# Reshaping a minibinder against the bacterial UPF0235 protein DRG82_04145

Our starting design is a helical minibinder of 66 residues. It lays its first and third helices against the strands and neighbouring loops of the target, the bacterial UPF0235 protein DRG82_04145. Every structure and binding outcome we discuss is a computer prediction rather than a measurement.

Target sequence: MDKEDEKNSIISVKVVPRSSRNQIVADDSEGVWRLKVTSPPVEGKANKAVRQYLAKCLGIAKGRVEIISGEKAKLKSVRIEGLEQKTVKRLLAEHMVKNPEVRSQNPE

Starting binder sequence: SVEEDKGYSYEEQEMRHLLIMRAVNAVQNGKAKTRAELARIVRRMARKKGATKHADFIIRVVGQLL

Folding the sequences together gives this model.
């Protein structure tokens, strides 16, 4: 009989490289998180930046954040170990409030 | 880990990502409330895309959200 209190979550992340700072914002479309990273769009570097920044936002070890698909694509599926879907949404939303975006239209 | 694409071609990886994303959306939007409903949706999508080898993995991983 499976235990249901030990849940993972899977989020969809759209990576925006070459940003002035690392930042995560919610996207209006279907629960996709937009993740701005400072790294160039080089395979491997962007993925490391995604894992590192998400782990920081969630307060968990990097090893609990894994890109399970879309490693070369702008849209990535990311598994978060040991945090259920609603908890991840809540923590990311709280992180956004503490680090508000200065006008999303600003080109930098 | 799966952070590199050593096990799948670019096309297979893109297909796998699409299917995972659609399956997660189906769970989040309430269109799949049970493992059986999820499996039906995933297998239908995977068959349509010629990617049935990914179906069992996707059902297992996304089913953990239920």
């Amino acid at each position: 009989m499976d235990k249901e209190d030990e849940k993972n979550s899977i989020i969809s992340v759209k990576v925006v490289p070459r940003s002035s700072r690392n930042q995560i914002v919610a996207d209006d479309s279907e629960g996709v998180w937009r993740l701005k990273v400072t790294s160039p769009p080089v395979e491997g570097k962007a993925n490391k930046a995604v894992r590192q920044y998400l782990a920081k936002c969630l307060g968990i070890a990097k090893g609990r954040v894994e890109i399970i698909s879309g490693e070369k694509a702008k849209l990535k599926s990311v598994r978060i170990e040991g945090l259920e879907q609603k908890t991840v949404k809540r923590l990311l939303a709280e992180h956004m409030v503490k680090n508000p975006e200065v006008r999303s239209q600003n080109p930098e | 880990s799966v952070e590199e694409d050593k096990g799948y071609s670019y096309e297979e990886q893109e297909m796998r990502h699409l299917l995972i994303m659609r399956a997660v959306n189906a769970v989040q939007n309430g269109k799949a409330k049970t493992r059986a409903e999820l499996a039906r949706i995933v297998r239908r999508m995977a068959r349509k895309k010629g990617a049935t080898k990914h179906a069992d993995f996707i059902i297992r991983v996304v089913g953990q959200l239920l």

From binder helix 1, Gln13 hydrogen-bonds to the target backbone at Glu71 and Lys72, and Arg16 does so at Ile68. Binder His17 meets target Leu75, Lys76 and Ser77, while Ile20, Met21 and Val24 rest on target Ser77, Ser12 and Ile10, respectively. From helix 3, Val61 touches target Ile68 and Leu65 touches target Ser9. Binder Asp5 and Tyr10 lie against target Lys72.

We compare each trial with the baseline, meaning the best design so far.

## Trial 1: Leu65Phe

We begin in binder helix 3 with Leu65Phe, which gives a poorer predicted binder. Leucine rests against target Ser9, but with phenylalanine the binder cannot be placed reliably. The larger, rigid ring may fit badly here, although we have no new contacts to check. We keep the starting design.

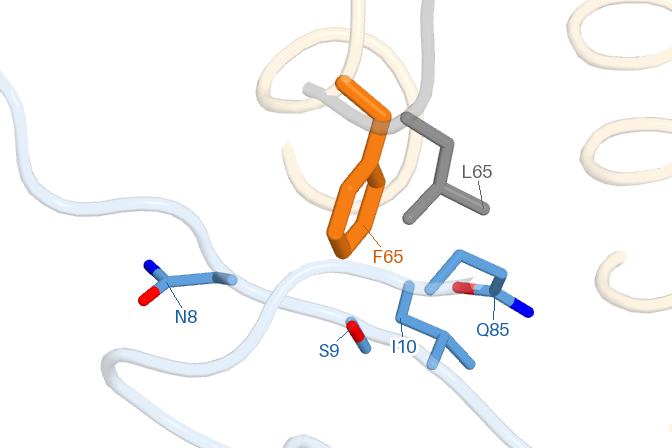
Leu65Phe near target Asn8, Ser9 and Ile10, with the old side chain in gray, the new one in orange and target residues in blue. These views use one predicted model apiece and draw its polar contacts as dashes; the text counts only contacts that most of the models share.

## Trial 2: Arg16His+Leu65Arg

The pair Arg16His+Leu65Arg ranks far lower and is dropped. In the baseline, Arg16 bonds to the backbone of target Ile68 and Leu65 touches target Ser9; the variant has no trustworthy pose. Histidine has less reach than arginine, and position 65 trades a hydrocarbon for a charge, so either substitution could be responsible.

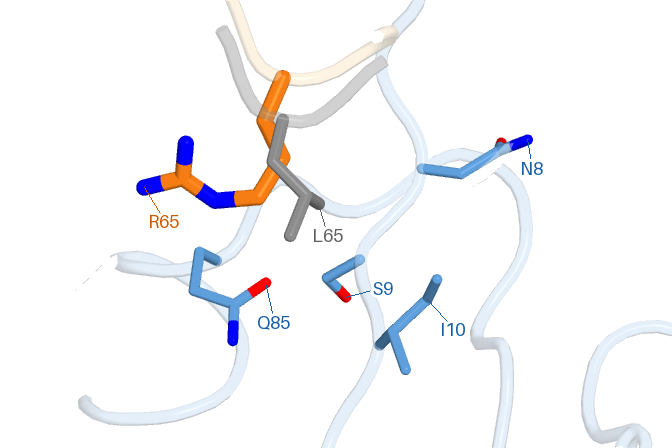
Leu65Arg near target Asn8, Ser9 and Ile10, with the variant overlaid on the earlier pose.

## Trial 3: Val2Ala+Asp5Glu

Now we try Val2Ala+Asp5Glu in the binder's opening loop, and predicted affinity increases. Val2 has no lasting contact, and Ala2 only brushes target Ile67 and Glu71. Where Asp5 leans on target Lys72, the longer Glu5 sits against target Ser69, hydrogen-bonding to it and to the backbone of Gly70 and Glu71. That reach may help, but this trial cannot separate the substitutions. Both enter the baseline.

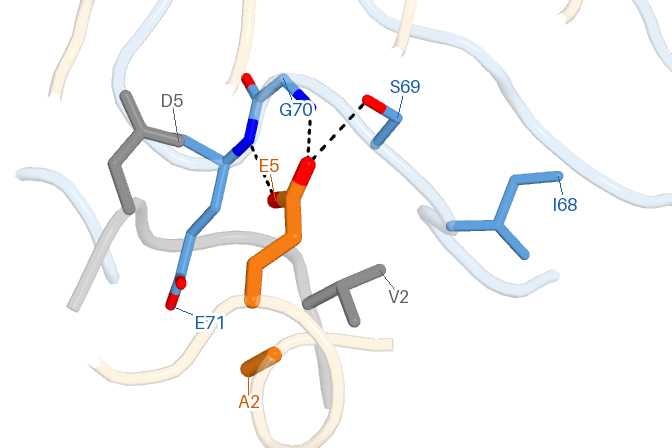
Val2Ala+Asp5Glu beside target Ile68, Ser69, Gly70 and Glu71, with the old binder overlaid on the new pose.

## Trial 4: Ala2Met+Val62Glu

With Ala2Met+Val62Glu, the design is expected to be a much weaker binder. Both original residues are peripheral: Ala2 grazes target Ile67 and Glu71, and Val62, in helix 3, grazes target Ile10. The variant has no dependable placement, and such light contacts do not explain so large a loss. We take neither substitution.

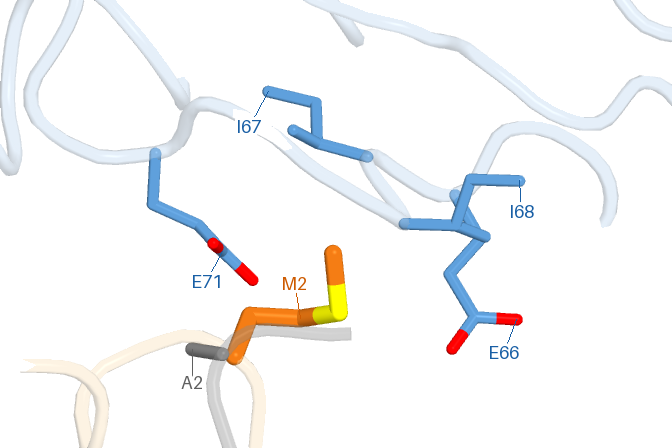
Ala2Met near target Glu66, Ile67, Ile68 and Glu71.

## Trial 5: Tyr8Trp+Tyr10Arg

Next, Tyr8Trp+Tyr10Arg underperforms in silico. Binder Tyr8, in the loop, skims target Lys72, while Tyr10, in helix 1, lies against it. Neither replacement holds a steady contact. An aromatic ring can cradle a lysine's carbon chain, whereas arginine brings a like charge, though we cannot pin the loss on either position. Both tyrosines stay.

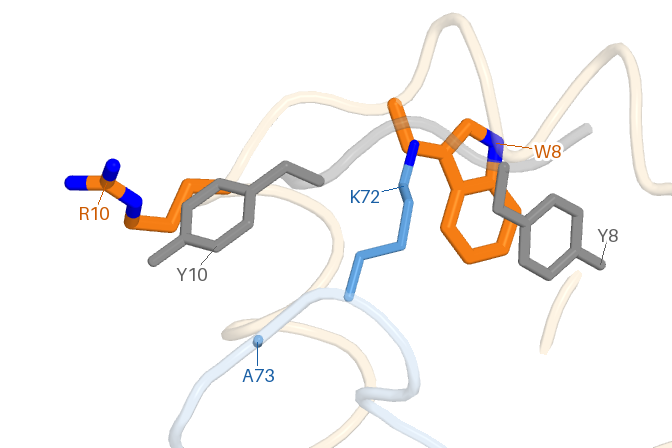
Tyr8Trp+Tyr10Arg with target Lys72 and Ala73.

## Trial 6: Glu14Arg

Glu14Arg reverses a charge in binder helix 1, and predicted affinity decreases. Glutamate just reaches target Ala73, while arginine finds no stable partner. Binder Arg16 also loses its bond to the backbone of target Ile68, so the cost may be indirect, with the new positive charge unsettling nearby interactions. We retain Glu14.

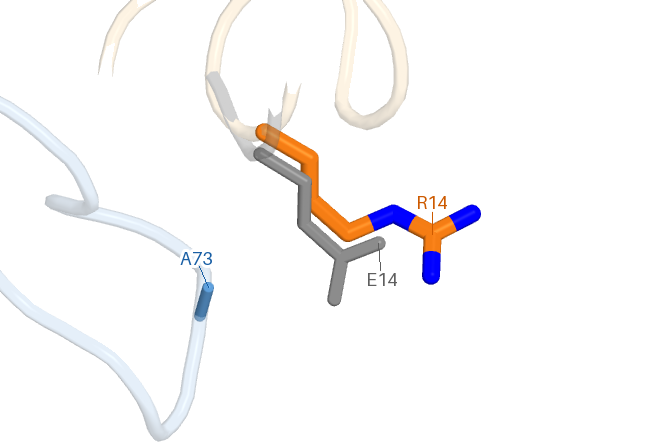
Glu14Arg beside target Ala73.

## Trial 7: Val61Glu

Back in helix 3, Val61Glu gives a better predicted binder. Valine sits against target Ile10 and Ile68. Glutamate keeps the Ile68 contact and extends along target Arg79 to form a salt bridge. Binder Gln64 also gains a backbone-to-backbone hydrogen bond with target Asn8.

Why might a charge suit a spot beside isoleucines? Probably because glutamate's carbon stem can cover the nonpolar surface while its tip reaches the arginine. We carry Glu61 forward.

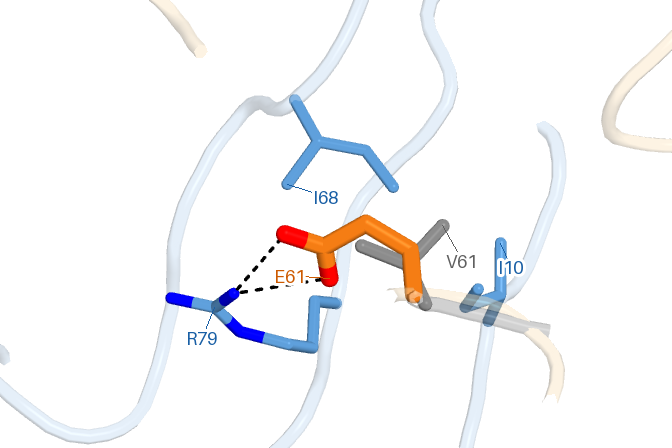
Val61Glu among target Ile10, Ile68 and Arg79.

## Trial 8: Gln13Asn

Gln13Asn shortens a helix 1 side chain by one carbon, and the design ranks far lower. Glutamine nestles against target Gly70 and Lys72, bonds to the backbone of Glu71 and Lys72, and uses its own backbone to bond to target Ser69. Asparagine merely brushes Ser69 and Lys72.

Elsewhere, binder Arg16 and Gln64 lose their bonds to target Ile68 and Asn8, and Glu61 stops lying along target Arg79. The amide group is the same, so reach appears to be what matters. Gln13 stays.

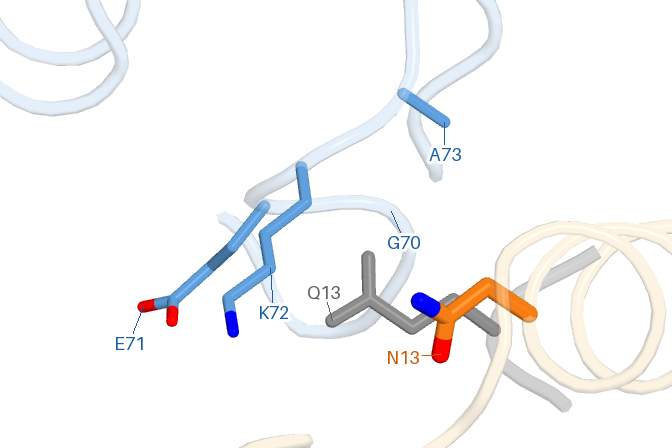
Gln13Asn beside target Gly70, Glu71, Lys72 and Ala73.

## Trial 9: Glu14Asp

We shorten the next residue with Glu14Asp, and predicted affinity is essentially unchanged. Either acid makes only glancing contact with target Ala73, which may be why length matters little. Binder His17 loses a bond to the backbone of target Ser77 at no evident cost. The baseline stands.

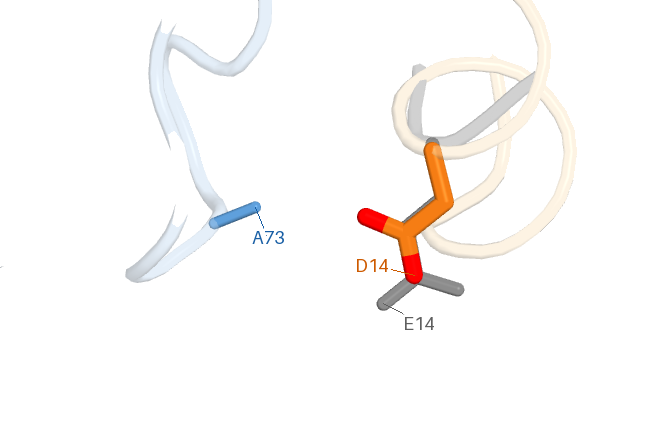
Glu14Asp next to target Ala73.

## Trial 10: Glu5Lys

Glu5Lys reverses a charge in the opening loop and ranks about the same. Glutamate hydrogen-bonds to target Ser69 and the backbone of Gly70 and Glu71, while lysine has no persistent contact. But Glu5 also sits near the negative charge of target Glu71, so lost bonds and relieved repulsion might offset each other. That is uncertain, particularly as binder Glu4 now approaches the same charge. We keep Glu5.

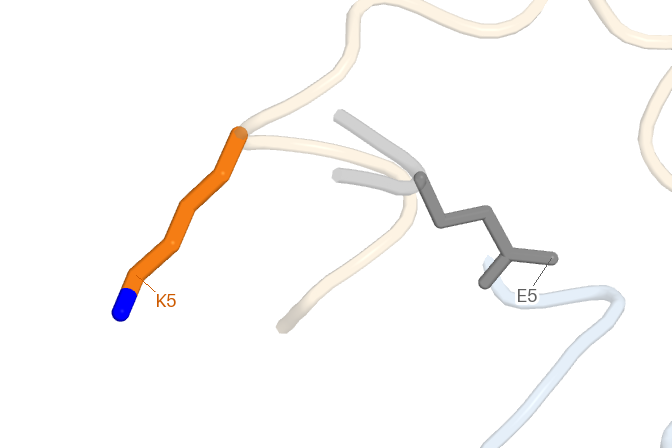
Glu5Lys, with the old binder overlaid on the new pose and no target residue near enough to draw.

## Trial 11: Ile20Trp

Ile20Trp, in helix 1, produces a far poorer predicted binder. Isoleucine fits among target Ile10, Ile68 and Ser77, all on strands, and with tryptophan no convincing complex emerges. We can infer that this largely nonpolar spot accepts a compact branched side chain but lacks room for a double ring. Ile20 remains.

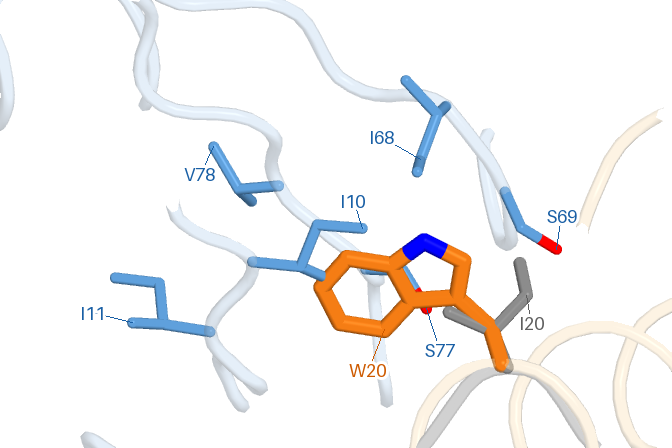
Ile20Trp near target Ile10, Ile68 and Ser77, with the variant overlaid on the earlier pose.

## Trial 12: Ala2Val

Ala2Val restores the original loop residue and performs about equally in silico. Alanine here skims target Glu66 and Glu71, while valine settles against target Ile68 without apparent benefit. This suggests that Asp5Glu supplies the gain in trial 3, although the baseline has since changed at position 61. We continue with Ala2.

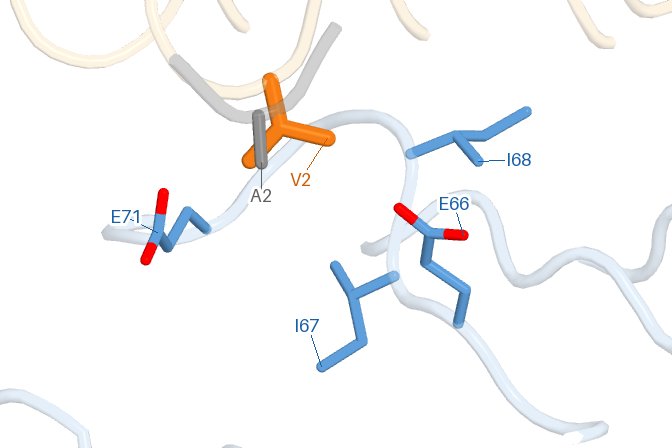
Ala2Val near target Glu66, Ile67, Ile68 and Glu71.

## Trial 13: Arg16Ile+Glu61Val

With Arg16Ile+Glu61Val, predicted affinity decreases sharply. Isoleucine's side chain cannot replace arginine's hydrogen bond to the backbone of target Ile68, and it only grazes target Ser69. Val61 still touches Ile68 but gives up the salt bridge to target Arg79. Binder Gln64 also lets go of target Asn8, and Glu5 of the backbone of target Glu71, though Glu14 gains contact with target Leu75. Both substitutions plausibly contribute, and neither is kept.

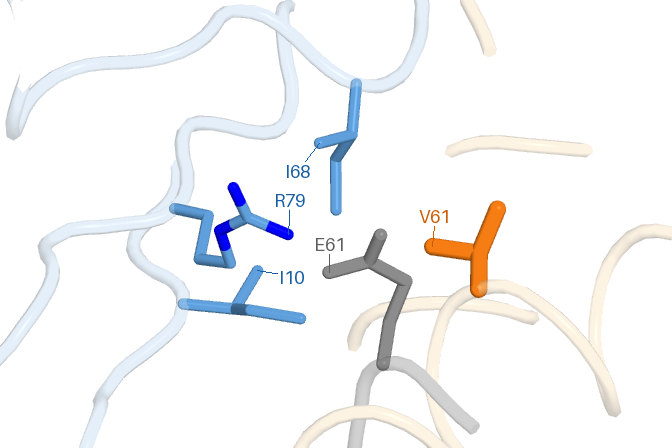
Glu61Val among target Ile10, Ile68 and Arg79.

## Trial 14: Glu5Asn

The loop variant Glu5Asn is expected to be a much weaker binder. Asparagine holds none of glutamate's bonds to target Ser69, Gly70 and Glu71. Recall, though, that lysine loses them too without penalty, so they cannot explain this result alone. Here binder Arg16 also loses its bond to the backbone of target Ile68, which may be part of the difference. Glu5 stays.

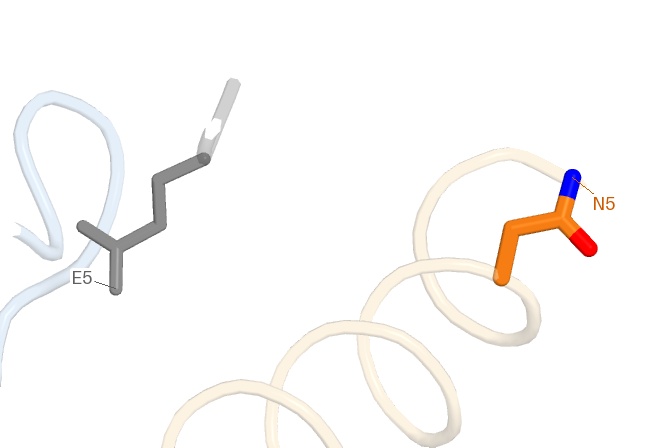
Glu5Asn, with the old binder overlaid on the new pose and no target residue within drawing range.

## Trial 15: Lys6Glu+Leu66Glu

Lys6Glu+Leu66Glu adds acids at both ends of the binder and underperforms in silico. Position 6 goes from brushing target Glu71 and Lys72 to brushing only Lys72, and position 66 stays at the fringe of target Lys7. Neither acid forms a salt bridge. Meanwhile binder Gln64 parts from target Asn8, and Glu61 lies less closely on target Arg79, suggesting that helix 3 loosens. We drop the pair.

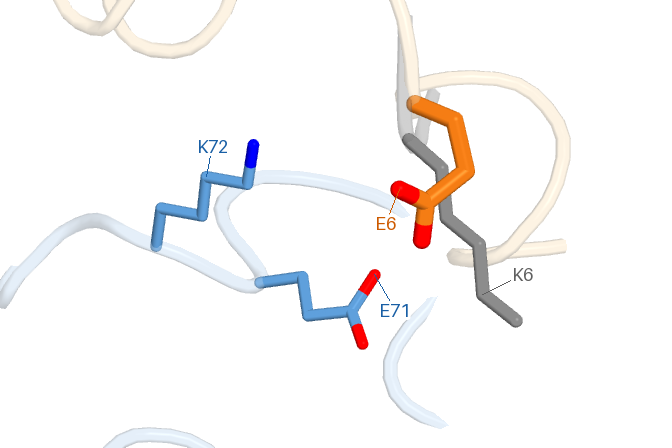
Lys6Glu near target Glu71 and Lys72.

## Trial 16: His17Ser

His17Ser, in helix 1, outperforms the baseline in silico. Histidine lies against target Ser12, Leu75 and Lys76 and hydrogen-bonds to Ser12 and Ser77. Serine still touches Leu75, but bonds to its backbone and to target Ser69. Binder Glu14 now rests on target Ala73 and Leu75 and also bonds to the Leu75 backbone.

The smaller residue may let this part of the helix settle closer. That seems to outweigh losing the Gln13 contact with target Gly70, the Glu61 packing against target Arg79 and the Gln64 bond to target Asn8. Ser17 joins the baseline.

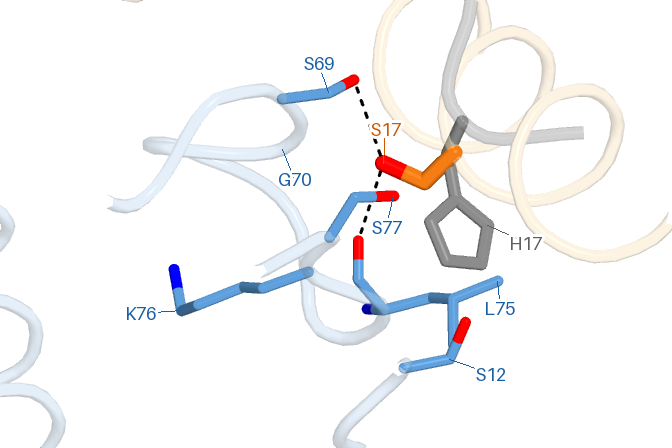
His17Ser among target Ser12, Ser69, Leu75, Lys76 and Ser77.

## Trial 17: Ser17Trp

At the same position, Ser17Trp ranks lower. Tryptophan spreads over target Ser12, Val32, Leu75, Lys76 and Ser77 and bonds to the Lys76 backbone, while binder Leu65 gains contact with target Asn8. Yet serine's hydrogen bonds disappear, Glu14 releases target Ala73 and the Leu75 backbone, and Arg16 loses a bond to target Ser69. Bulk apparently disrupts more than it adds, so we keep Ser17.

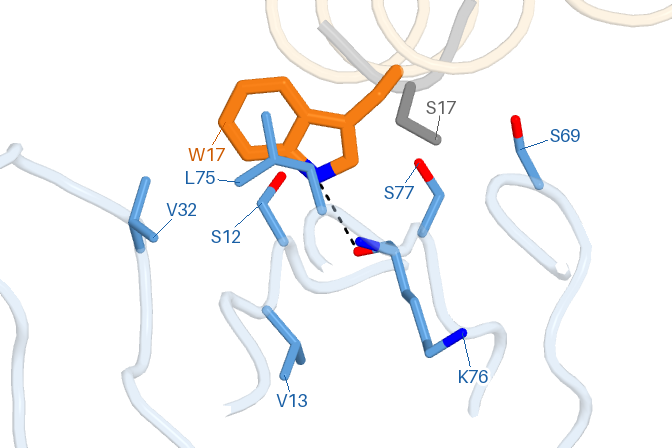
Ser17Trp among target Ser12, Val32, Leu75, Lys76 and Ser77.

## Val2Ala+Asp5Glu+His17Ser+Val61Glu

Our best design overall carries these four substitutions. It ranks far higher than the start, and its interface is predicted with confidence.

Final binder sequence: SAEEEKGYSYEEQEMRSLLIMRAVNAVQNGKAKTRAELARIVRRMARKKGATKHADFIIREVGQLL

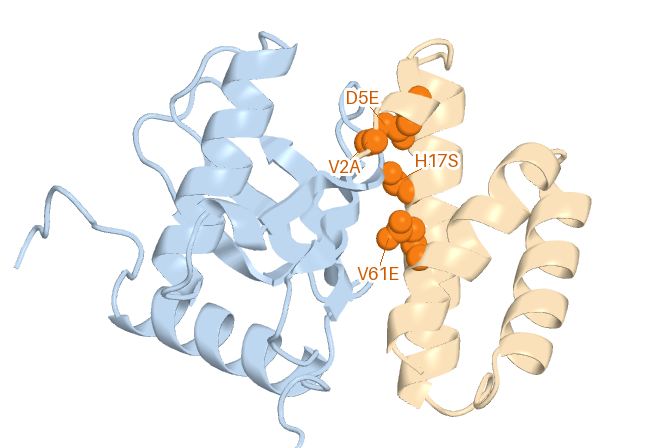
The final complex, with the target in pale blue, the binder in pale orange and side chains that differ from the start as orange spheres.

So what does this target want? The predictions favor a helix that offers hydrogen bonds to the target backbone from Ile68 to Leu75. That means glutamine's full reach at binder position 13, probably a long donor such as arginine at 16, and a small polar residue at 17, alongside which Glu14 engages target Leu75.

They also favor moderately sized nonpolar side chains over the strands, with binder Ile20, Met21, Val24 and Leu65 covering target Ser77, Ser12, Ile10 and Ser9. At binder position 61, they prefer glutamate, which touches target Ile68 and pairs with Arg79. Around this core, binder Tyr10, Phe57 and Gln28 meet target Lys72, Ile68 and Gln85. Position 2 accepts alanine or valine, and position 5 accepts glutamate or lysine.

The predictions argue against large rings at binder positions 17, 20 and 65, asparagine at 5 or 13, and arginine at 14. Above all, they favor side chains sized to reach their partners while leaving their neighbours' hydrogen bonds to the target backbone intact.